Scientist: The target is an FBA_2 domain-containing protein from Caenorhabditis tropicalis.

Target sequence: MDPERISLSDINWPDQDLNVFLRSWQEGKTNRNLKLADLRTNSERDVKEVLKGCGGRLMDPRNTKFKFRDSNKWIYGGIHIRRKDGRLAVIQNNGFYYFDENQVVSRRQVEEYVDRWRKWNSEERSNTWYGEMFIVYIF

Starting minibinder: NESDSSGGLRLIATFEFPDGFKLLLFLYNDDDGRYRVYIFAVDPDGNKELINVLVFPRNSSSSSSSSIRRAIFIVFELAPVIYRRFRRR

This is the structural model for those sequences.
């Protein structure tokens, strides 16, 4: 029986290690019962490197929301990746999100999404977002 | 700081299972520069038992961050085995 929730703290988790964690989950090799992973890190993150080969899509919070399992929480936008069986995982990193079903997305959040979207689709290498938060919601 | 029974244990990971069991990983830096990861199993009633200690040699990667990553990868791969062994006892 695999764990359903993993929480990390005081970890300096490099981009490559996060990528291995995510790819292993996507391939069904590890953490098959995982529902939530709180993968806090103290290092800068290159989201493109973290998600290399994961098929991630940055989603617009204005028109993308999902109820997280049987909770009252709603996840807006985020980066969507899928396991080989189609199961959705949404990554929230450095984004501001609200958990209410009818939450109005602020102008600042829209501008932040647009900026991240531009960087995501650019060929320039750079951190597209820096911060400590990295939460994986598995639907 | 949740626990200080050895004067240096630091919680670095929690693995929660559907049946209420948990694995807790604590980091300890001993005086000789080695890193130790204590693995506790906690049953749904809160009873805690030390089930393994991983020791990382001083003369390999000496970074605590590197040792923590190794321990977590080991638990990621072995969690089902560790869990089954604990449940069988």
């Amino acid at each position: 029986m695999d764990p359903e929730r993993i929480s990390l703290s005081d970890i300096n988790w490099p981009d490559q290690d996060l990528n291995v964690f995510l790819r292993s989950w996507q391939e069904g090799k590890t953490n098959r019962n995982l529902k939530l992973a709180d993968l806090r890190t103290n290092s800068e993150r290159d989201v493109k490197e973290v998600l290399k080969g994961c098929g991630g899509r940055l989603m617009d919070p204005r028109n993308t929301k999902f109820k997280f399992r049987d909770s009252n929480k709603w996840i807006y936008g985020g980066i969507h990746i899928r396991r080989k069986d189609g199961r959705l995982a949404v990554i929230q990193n450095n984004g501001f999100y609200y958990f209410d079903e009818n939450q109005v997305v602020s102008r600042r959040q829209v501008e932040e999404y647009v900026d991240r979207w531009r960087k995501w689709n650019s060929e320039e290498r750079s951190n597209t977002w820096y911060g400590e938060m990295f939460i994986v919601y598995i639907f | 700081n949740e626990s200080d029974s050895s004067g240096g244990l630091r919680l670095i990971a929690t693995f929660e299972f559907p049946d209420g069991f948990k694995l807790l990983l604590f980091l300890y830096n001993d005086d000789d520069g080695r890193y130790r990861v204590y693995i506790f199993a906690v049953d749904p009633d809160g009873n805690k038992e030390l089930i393994n200690v991983l020791v990382f040699p001083r003369n390999s990667s000496s970074s605590s961050s590197s040792s923590i990553r190794r321990a977590i990868f080991i638990v990621f791969e072995l969690a089902p085995v560790i869990y089954r062994r604990f449940r069988r006892r």

Colleague: All structures and binding effects here are computed predictions, not measurements.

Scientist: What does F17L/S65R do to the binder?

Colleague: F17, on the binder's first strand, rests against target M1, D2 and P3, while S65, on its helix, hydrogen-bonds to the backbone of target N12. Predicted binding is reduced, so the starting design stays. No reliable bound arrangement emerges, and neither mutation can be blamed alone.

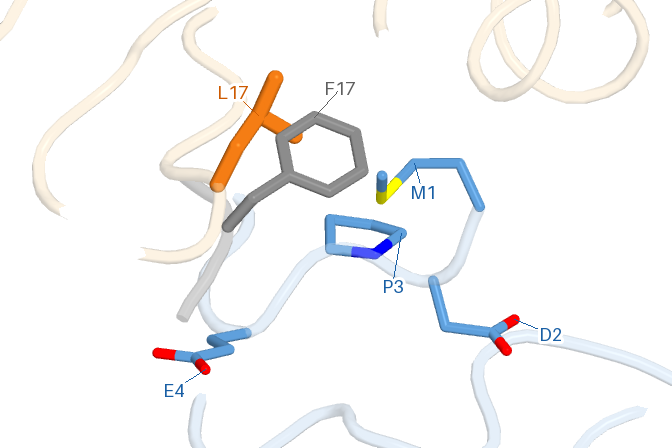
F17L beside target M1 to E4, with the old side chain gray, the new one orange and target residues blue. The close-ups each come from a single predicted structure, whose polar contacts are dashed; the description keeps to bonds found in a majority of the models.

Scientist: And F17M, at that same contact with target M1, D2 and P3?

Colleague: It is predicted to be harmless, but is not carried forward. Methionine touches D2 and P3, and binder E16 gains a salt bridge to target R5. An aromatic ring seems optional here.

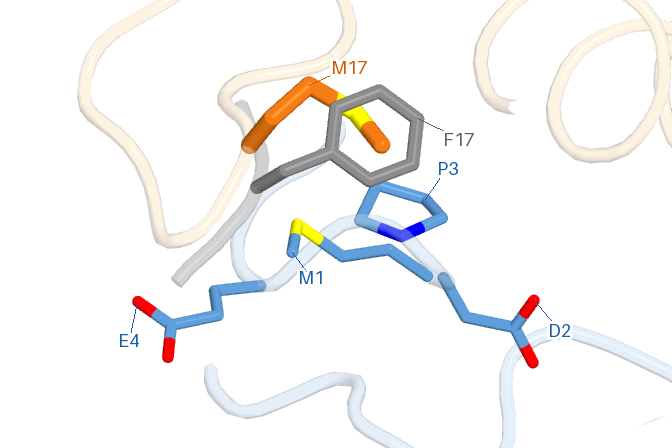
F17M beside target M1 to E4.

Scientist: What about F17M/F73M?

Colleague: This also replaces a helix ring lying against target W13 and D17. Predicted binding is unchanged. Binder M17 reaches target M1, D2 and P3, and M73 retains W13, so flexible hydrophobic side chains apparently substitute adequately.

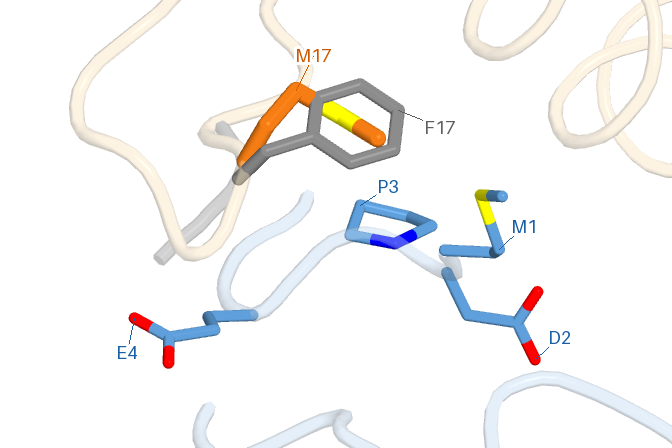
The F17M mutation of this pair, with target M1 to E4.

Scientist: How does I12L fare?

Colleague: Binder I12 pairs its strand backbone with target S9 and touches target I11. Leucine is predicted to be tolerated. It loses the I11 contact but keeps the backbone bond, and binder E16 gains the bridge to target R5, which may compensate.

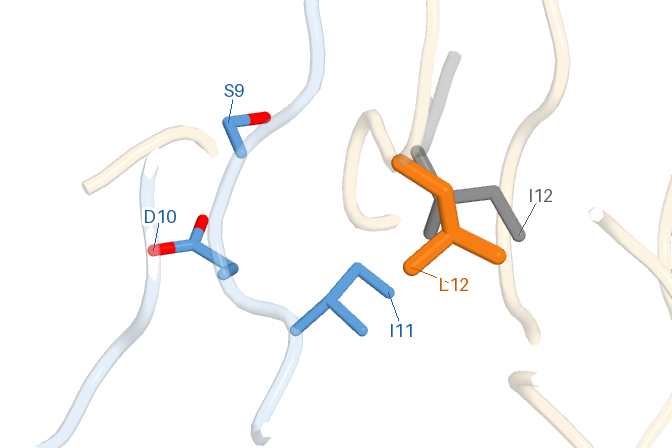
I12L near target S9, D10 and I11.

Scientist: And E16D/F17M?

Colleague: Binder E16 makes backbone hydrogen bonds with target E4 and R5 and leans on R5, while F17 covers the target's first residues. Predicted affinity holds steady. D16 preserves the pairing, though M17 touches only target P3, and binder R10, I68 and Y83 lose contacts. The backbone bonds may matter more than those.

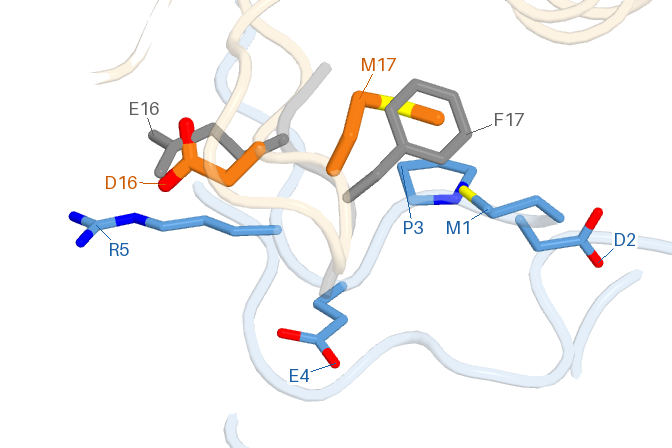
E16D/F17M alongside target M1 to R5.

Scientist: What happens with P80N?

Colleague: P80, in the binder's helix, touches target M1. Predicted binding is unchanged, so the start remains the best design so far. Asparagine keeps the contact and hydrogen-bonds to M1's backbone, perhaps worth little at a chain end that is likely mobile.

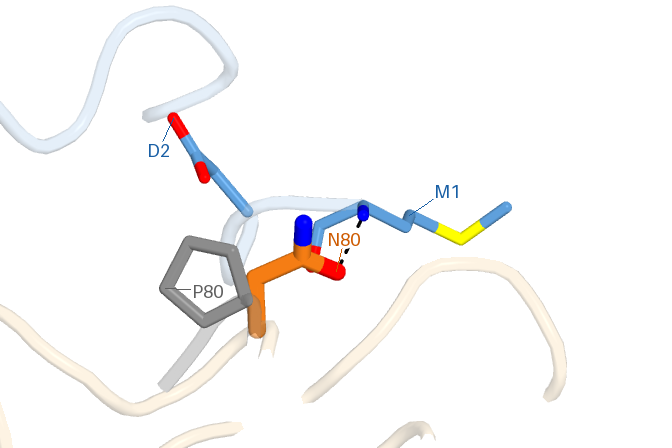
P80N near target M1 and D2.

Scientist: What about F17Y, on the ring facing target M1, D2 and P3?

Colleague: Predicted affinity rises, making this the best design so far. Tyrosine keeps those contacts, and binder E16 bridges to target R5. Binder R69 settles against target N12 and loses its bridge to D17, while binder I68 leaves target I11. A more polar ring may suit this site, though no hydroxyl bond to the target appears.

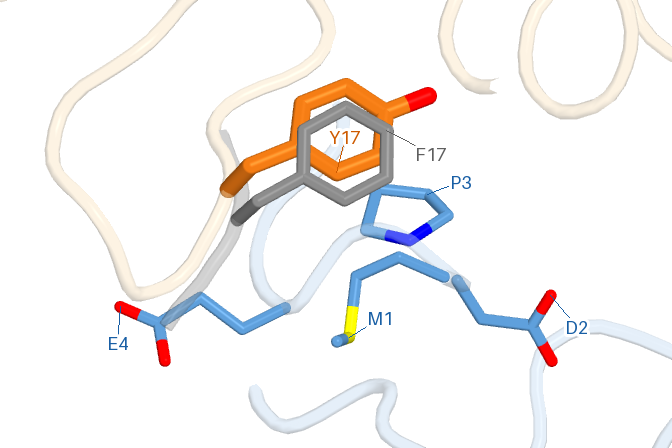
F17Y beside target M1 to E4.

Scientist: With Y17 in place, what does I68E do?

Colleague: I68, on the helix, now has no lasting target contact. The mutation is predicted to be harmful and is dropped. Glutamate finds no partner either. Binder R69 shifts from target N12 back to D17, and binder F76 loses target I6, so the effect may be indirect.

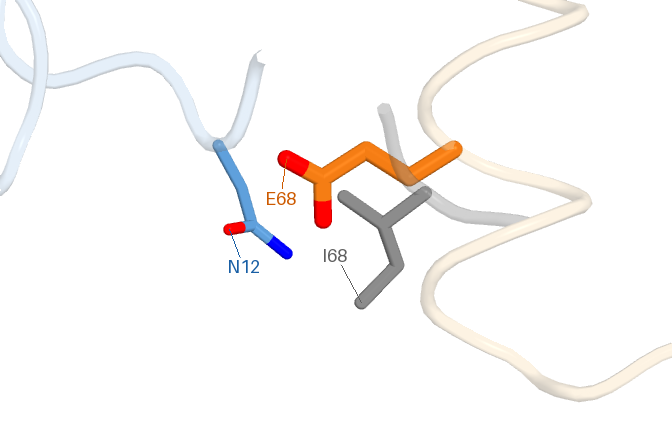
I68E near target N12.

Scientist: And A71I/I72V?

Colleague: In the binder's helix, A71 makes no persistent contact and I72 touches target I11. Predicted binding is greatly improved, and this candidate becomes the best design so far. Binder I71, V72 and V75 now gather around target W13. Binder V72 also touches target D17, R69 regains its bridge to it, and I68 meets target P14, while binder F73 leaves W13 and F76 leaves target I6. A snugger hydrophobic seat for the tryptophan probably explains the gain, but the credit belongs to the pair.

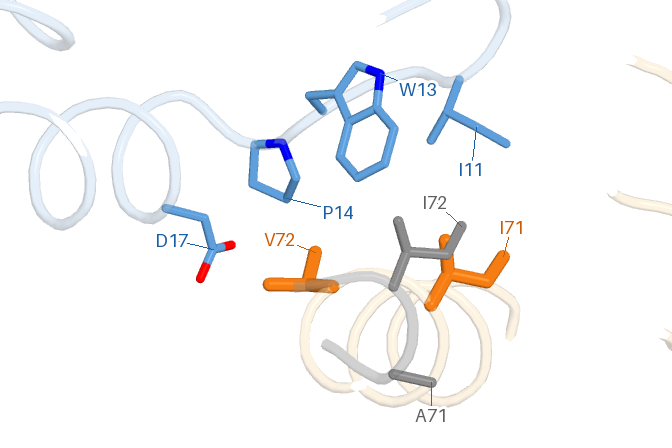
A71I/I72V with target I11, W13, P14 and D17.

Scientist: What does I68E do in this background?

Colleague: Here binder I68 lies against target P14. Predicted affinity falls sharply. Glutamate only grazes target N12, and binder I71 and V75 lose target W13. A charge at this position seems to unsettle the neighboring hydrophobic contacts, consistent with its earlier result.

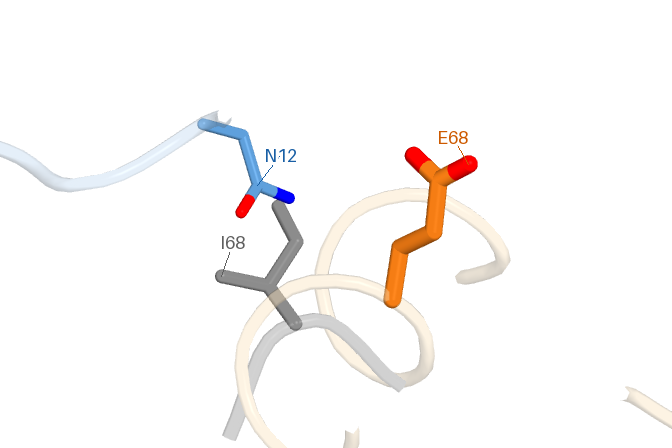
I68E near target N12, with the old binder overlaid on the new pose.

Scientist: And R70Q?

Colleague: R70 is a helix residue with no regular target partner. The mutation is predicted to be harmless, though it is not kept. Glutamine makes no contact either, suggesting that this charge is dispensable.

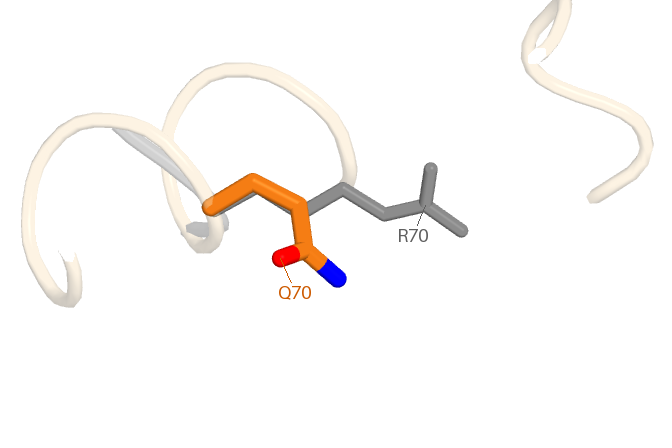
R70Q, with no target residue close enough to draw.

Scientist: How about A13E/F15W?

Colleague: On the binder's first strand, A13 brushes target S7 and L8, and F15 sits against target P3 and I6. The pair is predicted to be severely damaging. There is no trustworthy complex to inspect. A charge near target L8 or an oversized ring could disturb strand pairing, but the two cannot be separated.

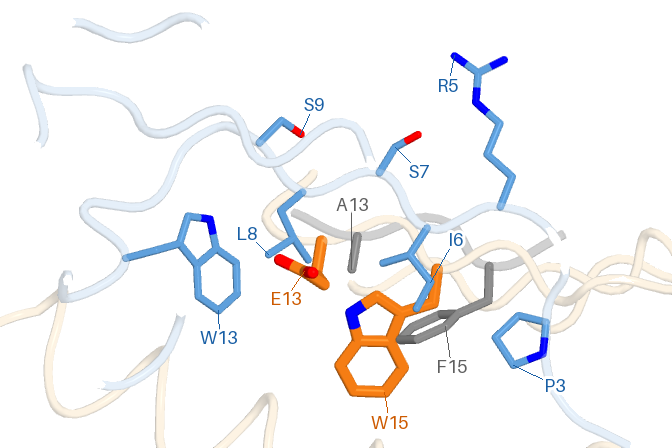
A13E/F15W overlaid on the earlier design's pose, with target residues including P3, I6, S7 and L8.

Scientist: What does I12F do, where isoleucine bonds to target S9 and touches I11?

Colleague: Predicted binding is reduced. Phenylalanine keeps both interactions, so the contacts do not explain it. Since leucine is tolerated in the starting design, the ring may simply be too bulky.

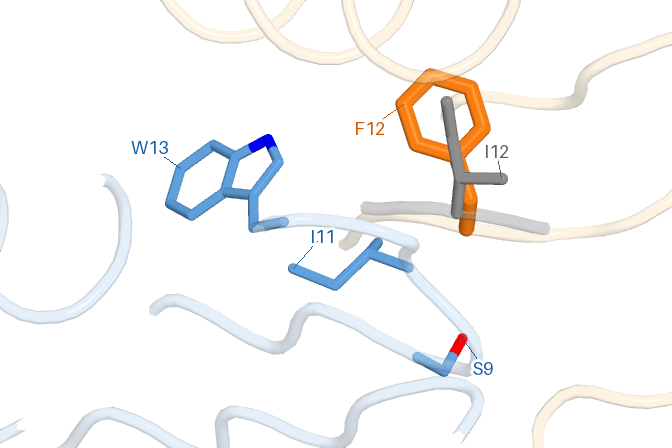
I12F with target S9, I11 and W13.

Scientist: And I12V/F40Y?

Colleague: This shortens the same isoleucine beside target I11 and alters F40, on the binder's third strand, which has no stable target contact. Predicted affinity falls steeply. Valine keeps the bond to target S9 but loses I11, and Y40 stays unengaged. Binder P18 and F76 lose target E4 and L8, respectively. Looser packing is plausible, but either mutation could be responsible.

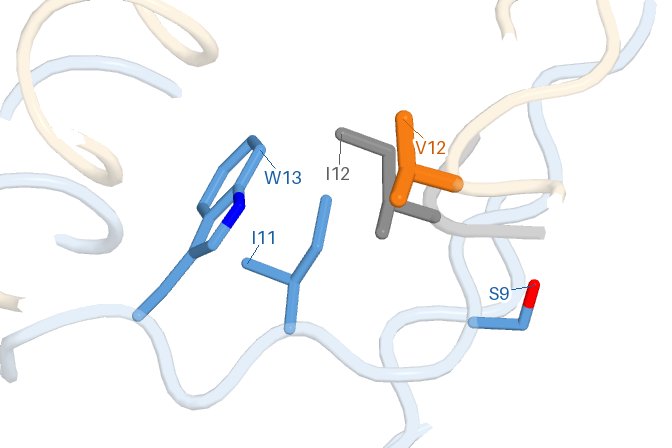
I12V with target S9, I11 and W13.

Scientist: What about F73N/V75I?

Colleague: Binder F73 no longer holds a target contact, while V75 touches target W13. Together the mutations are predicted to be very harmful. N73 just skims target D17, and neither I75 nor I71 of the binder holds W13, suggesting that the tryptophan's seat is disrupted.

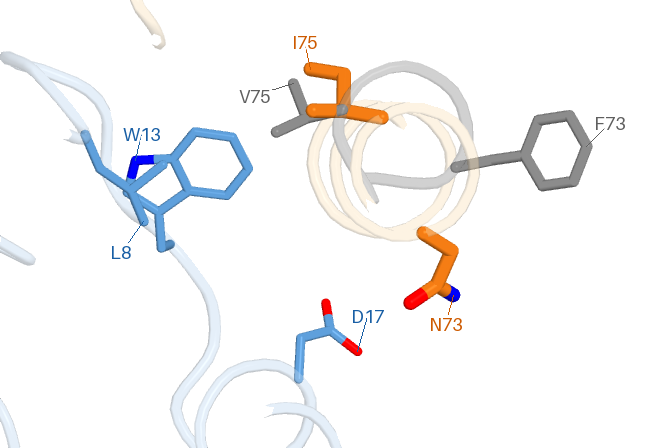
F73N/V75I with target L8, W13 and D17.

Scientist: And F73N alone, replacing only that unengaged ring?

Colleague: Predicted binding is again greatly reduced, so V75I is not needed for a large loss. Asparagine has no lasting contact either, and the interface offers no explanation. Methionine is tolerated here in an earlier candidate, so the helix may need a hydrophobic residue for its own support.

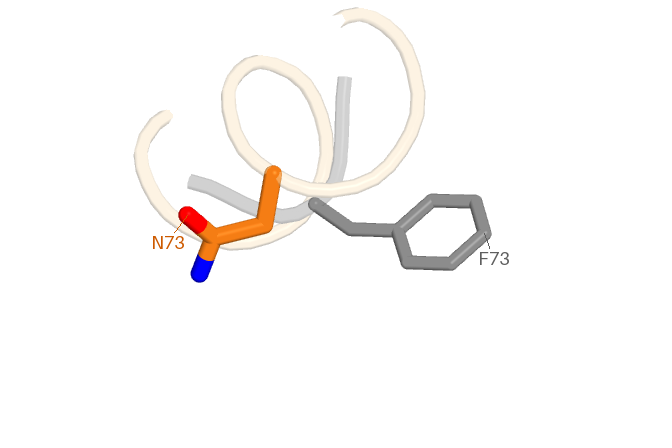
F73N, with the old binder overlaid on the new pose and no target residue near enough to draw.

Scientist: How does E77A fare?

Colleague: E77 sits on the helix without a consistent target partner. The mutation is predicted to be highly damaging. Alanine makes no contact, and binder R69 loses its bridge to target D17. That hints at a change in how the helix sits, though the cause is unclear.

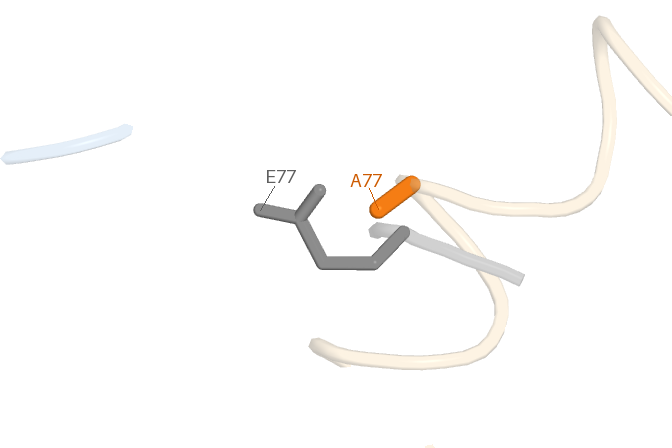
E77A, with no target residue close enough to draw.

Scientist: And I12V/R87K?

Colleague: Binder I12 meets target S9 and I11, while R87, late in the helix, has no firm contact. Predicted affinity falls a long way. Valine retains both interactions and lysine adds none, leaving the loss unexplained. Both candidates containing I12V fare badly, which casts suspicion on it without isolating it.

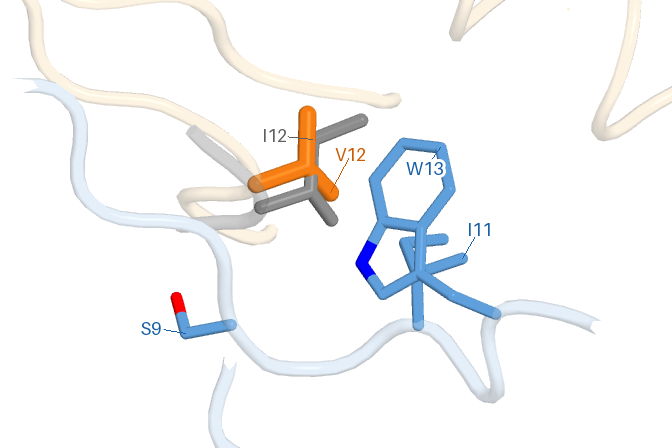
The I12V mutation of this pair, with target S9, I11 and W13.

Scientist: Which design is best overall?

Colleague: The one carrying F17Y/A71I/I72V, whose predicted binding is greatly improved over the start.

Final sequence: NESDSSGGLRLIATFEYPDGFKLLLFLYNDDDGRYRVYIFAVDPDGNKELINVLVFPRNSSSSSSSSIRRIVFIVFELAPVIYRRFRRR

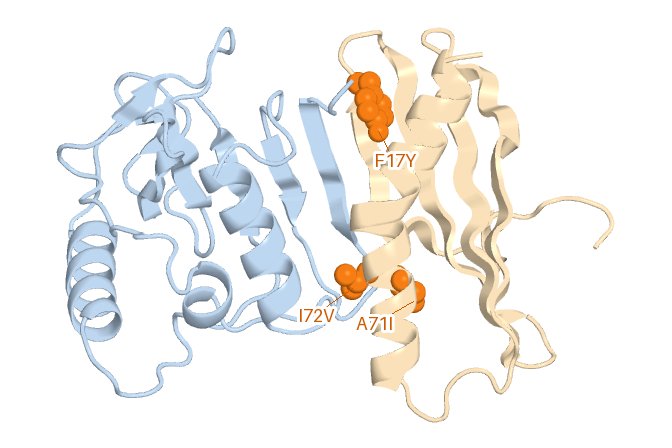
The final complex, with the target pale blue, the binder pale orange and the F17Y/A71I/I72V side chains as orange spheres.

Scientist: So what does this target want from a binder?

Colleague: The predictions favor a strand that hydrogen-bonds along target E4 to D10, through binder R10, L11, I12, T14 and E16, with E16 also bridging to target R5. They favor isoleucine at binder position 12 against target I11, phenylalanine at 15 against target P3 and I6, and tyrosine at 17, followed by P18, over the target's first residues.

On the helix, they favor branched hydrophobic side chains: I71, V72 and V75 around target W13, and I68 against target P14. Binder F76 covers target L8 and F21, and positively charged R69 pairs with target D17.

They disfavor glutamate at binder position 68, phenylalanine at 12 and possibly valine there, as well as the pairs A13E/F15W and F17L/S65R. They also favor keeping binder F73 and E77, since a residue without a direct target contact is not necessarily free to change.